# Side-chain changes in a minibinder against a copper-binding protein

The target is a copper-binding protein from Pseudomonadota. Its site combines strands with neighbouring loops, and the binder is a helical protein of 68 residues.

Target sequence: MKMLRLIAVSLALVGAACSPPAQQEAAKSDVGDMNMAEPAAPAVAGAITSTGTVTQVDPAAGTITINHGAIEAVSWPAMTMQFTAEDPAILQGVAVGDSVSFELKSATETSVVTRVHEQ

Starting binder: SEADEIERLIRKNPFGLMFYIRDDIRRGGPGREALRIRMIIRRRFPDGNNNNARFFIEYLERIIRAAD

The target offers nonpolar surface at W76, P77, M79 and M81, with hydrogen-bonding groups at E38, Q82, T110 and S111. All structures and binding effects here come from computation, not experiment.

Each variant is made from, and compared with, the incumbent, meaning the best design so far. Residues belong to the binder unless marked as the target's.

## 1. F15L and G16F

Together, F15L and G16F make the modelled interaction much weaker. In the incumbent, F15 lies against target residues including H68, F83 and L104, while G16 grazes target P39 and T110. The variant cannot be placed reliably on the target, so its contacts are unknown, and neither change can be blamed alone.

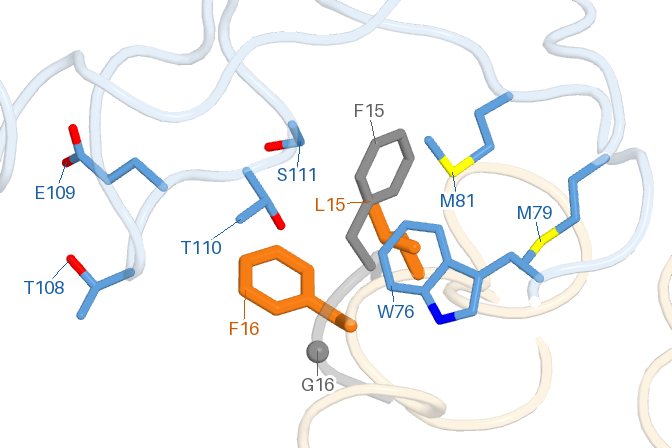
F15L and G16F near target W76, M81 and T110, with old side chains gray, new ones orange and target residues blue. Only one of the repeated predictions is pictured each time, with dashes for its possible hydrogen bonds; the text follows the consensus of the predictions, so the two can differ.

## 2. N13V and Y59F

With N13V and Y59F, the modelled interaction weakens sharply. N13, in a loop, hydrogen-bonds to target E38, T110 and the P39 backbone, whereas Y59 only brushes target P77. No dependable structure emerges. Valine's lack of a polar side chain is a plausible cause, though it is not tested separately.

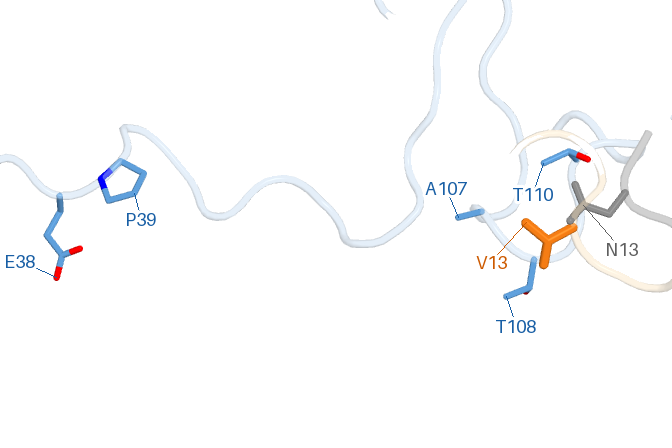
N13V with target E38, P39, T108 and T110.

## 3. P14Y and M18I

Pairing P14Y with M18I gives a far weaker modelled interaction. Both sit in helix 2, where P14 meets target M81, T110 and S111, and M18 covers target W76, P77 and M79. The variant's placement is uncertain. Tyrosine may crowd the site, or branched isoleucine may fit less well than flexible methionine.

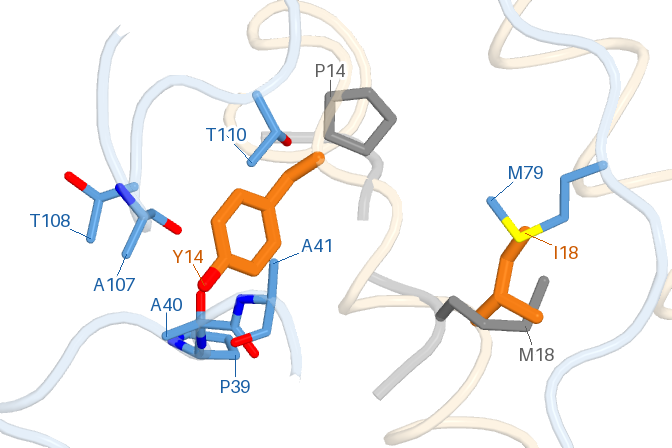
P14Y and M18I overlaid on the incumbent's pose, with target P39, M79 and T110.

## 4. G16Y

G16Y weakens the modelled interaction. Glycine hardly contacts the target from this spot in helix 2, and the tyrosine variant has no trustworthy binding arrangement. A position with little contact does not necessarily offer room for a ring.

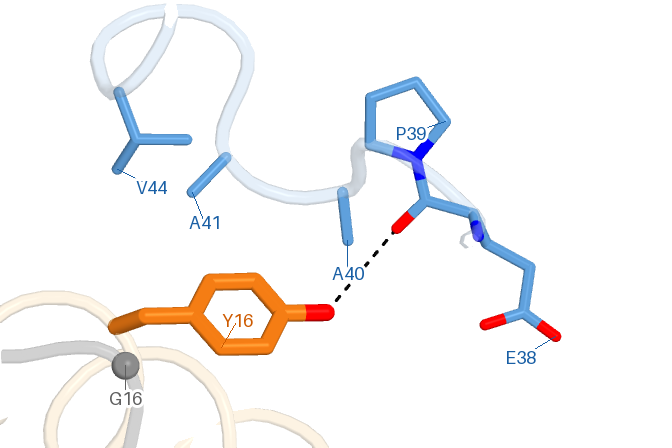
G16Y with target E38, P39, A40 and A41.

## 5. K12Q and P14L

K12Q plus P14L leaves the modelled interaction much weaker. K12 bonds to target T110 and S111 through its backbone, which glutamine could also do. Suspicion therefore falls on losing the rigid proline at the start of helix 2, although no reliable structure confirms this.

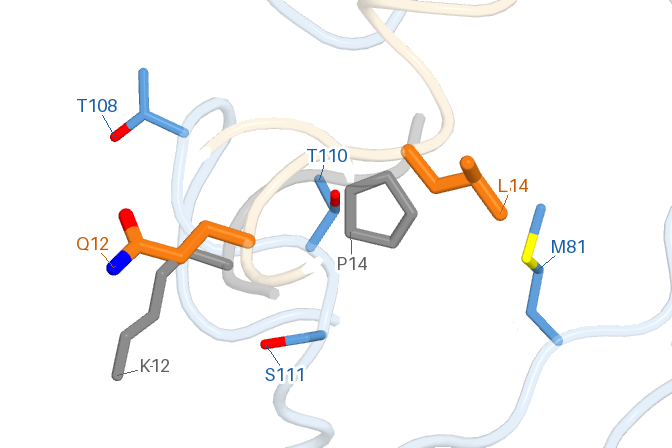
K12Q and P14L superimposed on the incumbent's pose, beside target M81, T110 and S111.

## 6. G16D

After G16D, the modelled interaction is far weaker. Glycine's light contact with target P39 and T110 gives way to an uncertain placement. Aspartate is smaller than tyrosine yet fares worse, so bulk alone seems an incomplete explanation. Its charge may add a penalty near target E38.

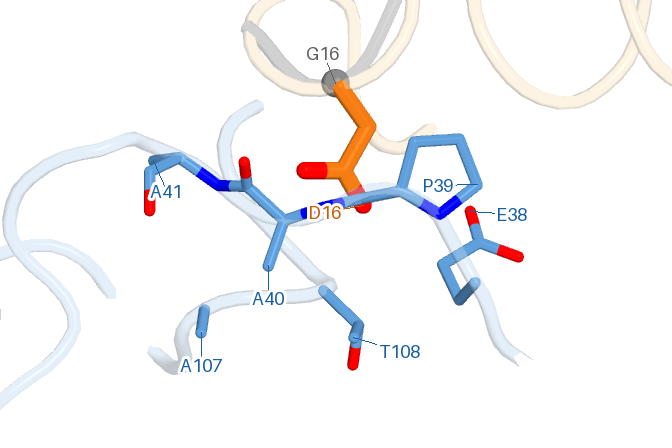
G16D laid onto the incumbent's pose, with target E38, P39 and T108.

## 7. F55S

F55S makes the modelled interaction much stronger. On helix 4, phenylalanine rests against target M79 and M81, whereas serine hydrogen-bonds to the backbone of target T80, between them on the strand.

Other contacts adjust: F56 gains target M79, F19 gains target W76, and F15 trades target M79 for M81. E5 also no longer sits near the like-charged target E38. A small hydroxyl side chain probably suits the strand's backbone while its neighbours cover the methionines. This variant becomes the incumbent.

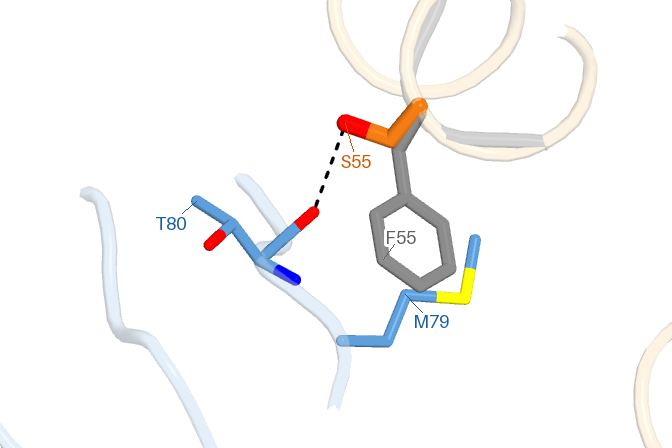
F55S with target M79 and T80, the old binder overlaid on the new pose.

## 8. F56V and Y59F

Combining F56V and Y59F greatly weakens the modelled interaction. Valine loses the contact that F56 has with target M79 and M81, while F59 adds target W76 and M79 to tyrosine's contact with target P77. The binder shifts, separating F15 from target L104 and M18 from target P77. The new packing apparently fails to offset these losses.

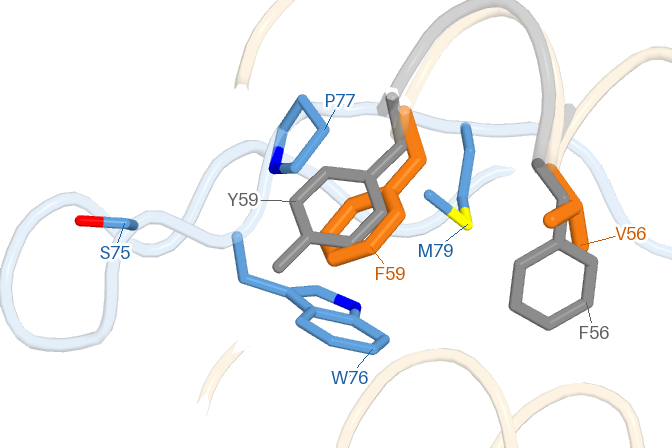
F56V and Y59F near target W76, P77 and M79, the old binder laid onto the new pose.

## 9. F19M

F19M leaves the modelled interaction essentially unchanged. Both side chains lie against target W76, suggesting that this contact needs no aromatic ring. E5 moves back near target E38, and the incumbent keeps F19.

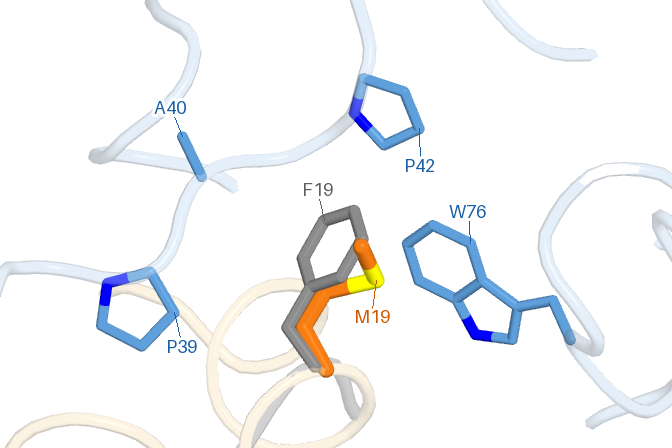
F19M with target A40 and W76, the old binder superimposed on the new pose.

## 10. N52H and S55G

The modelled interaction gets much weaker with N52H and S55G. In the incumbent, N52 and S55 hydrogen-bond to the target backbone at Q82 and T80, respectively. Glycine has no hydroxyl, and histidine positions its polar atoms differently from asparagine. Either could disturb the strand contacts, but the predicted complex is too uncertain to tell.

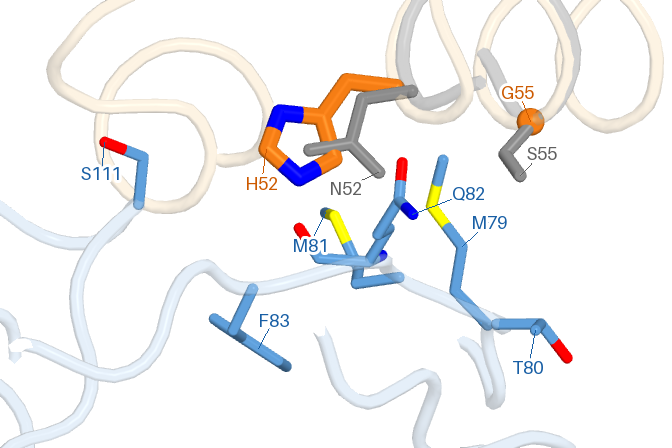
N52H and S55G on the incumbent's pose, with target T80, M81 and Q82.

## 11. G16Q

G16Q produces a far weaker modelled interaction. Like glycine, glutamine skims target T110, adding only a faint contact with target A41. The binder moves, and F15 loses target H68, although N13 gains a bond to the target A107 backbone. Aromatic, acidic and neutral polar replacements all do worse, suggesting that this position favors glycine's tiny size or backbone freedom.

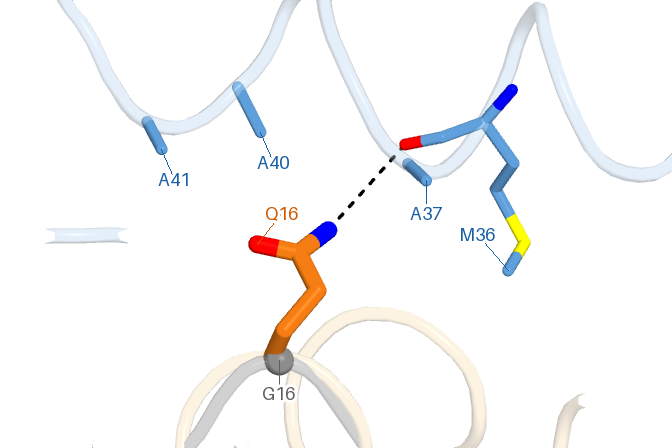
G16Q near target A40 and A41, with the old binder placed on the new pose.

## 12. R32V and F56W

Introducing R32V and F56W weakens the modelled interaction considerably. Position 32, in helix 3, has no lasting target contact before or after. W56 retains target M79 and M81, but the binder repositions. F15 loses target H68, M81 and F83 while gaining V74, and P14 gains target W76. The larger ring may force this movement, though R32V could also affect the fold.

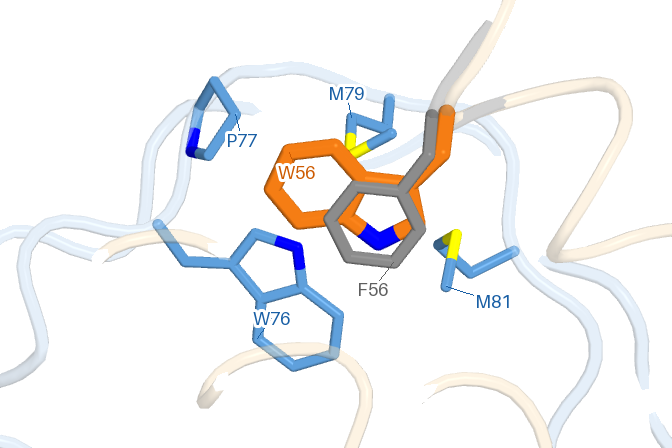
F56W with target W76, M79 and M81, the old binder overlaid on the new pose.

## 13. K12Q

With K12Q alone, the modelled interaction stays about the same. Glutamine preserves the backbone hydrogen bonds to target T110 and S111. This points to P14L as the problem in variant 5, although that design still had F55. The incumbent retains K12.

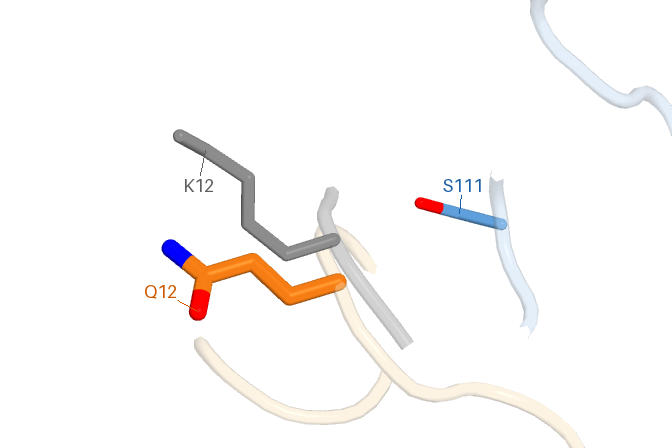
K12Q beside target S111.

## 14. F15A

F15A strengthens the modelled interaction. Alanine gives up target H68, M81, F83 and L104, gains V74, and keeps W76 and T110, including the backbone hydrogen bond to the latter. As the binder shifts, P14 reaches target W76, while F19 leaves it and Y59 leaves target P77.

The methyl group may let the start of helix 2 settle more comfortably against the target's loops. Extensive contact does not prove that a side chain is the best fit. F15A joins F55S in the incumbent.

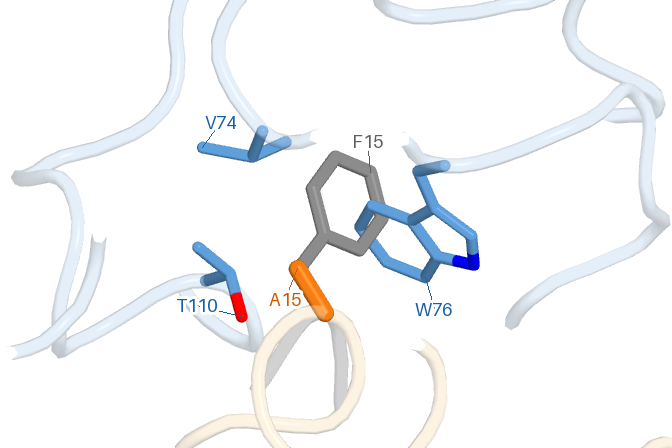
F15A with target V74, W76 and T110, the old binder laid onto the new pose.

## 15. N13Q

N13Q makes the modelled interaction far weaker. In the incumbent, N13 rests on target T108 and hydrogen-bonds to target T110, while the variant has no well-defined placement. Glutamine carries the same amide one carbon farther out, so reach probably matters alongside polarity.

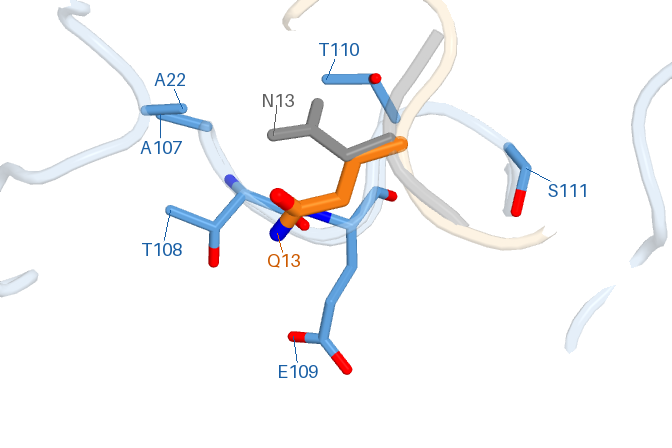
N13Q overlaid on the incumbent's pose, with target A107, T108 and T110.

## 16. G31R and N51I

With G31R and N51I, the modelled interaction gets stronger. Isoleucine loses asparagine's hydrogen bond to target Q82 but still lies against it, and also reaches target T65 as the binder shifts. Position 31 has no persistent target contact in either form. Added nonpolar contact at 51 is the likelier explanation, but the changes are not separated. Both are carried forward.

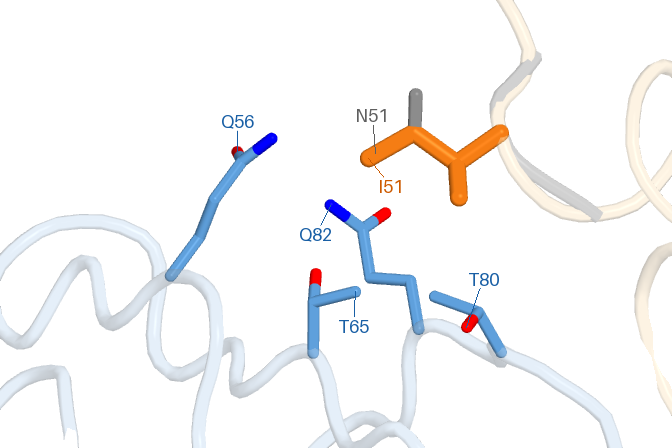
N51I with target T65 and Q82, the old binder superimposed on the new pose.

## What this target wants from a binder

The best design is variant 16, carrying F15A, G31R, N51I and F55S. Its modelled interaction is much stronger than that of the start, and its interface is confidently predicted.

Final binder: SEADEIERLIRKNPAGLMFYIRDDIRRGGPRREALRIRMIIRRRFPDGNNINARSFIEYLERIIRAAD

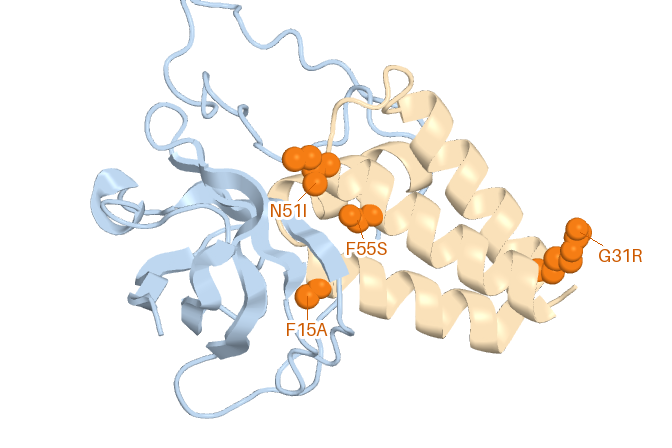
The final complex, with the target pale blue, the binder pale orange and side chains that differ from the start as orange spheres.

At the target's T108–S111 loop, the predictions favor backbone hydrogen bonds from positions 11, 12 and 15, within a compact stretch: asparagine at 13, proline at 14, alanine at 15 and glycine at 16. Nearby, M18 covers target W76, P77 and M79. R8 forms a salt bridge with target E38 and R22 bonds to the target S75 backbone, though neither arginine is varied.

Along the target's strands, the predictions favor small polar side chains, N52 and S55, that bond to the backbone, flanked by nonpolar I51 and F56. Support for positions 14, 18, 51, 52 and 56 comes from paired changes and is less certain.

The models tolerate glutamine at 12 and methionine at 19. They argue against lengthening residue 13, replacing P14, adding a side chain at 16, resizing F56, or using bulky phenylalanine at 15 or 55.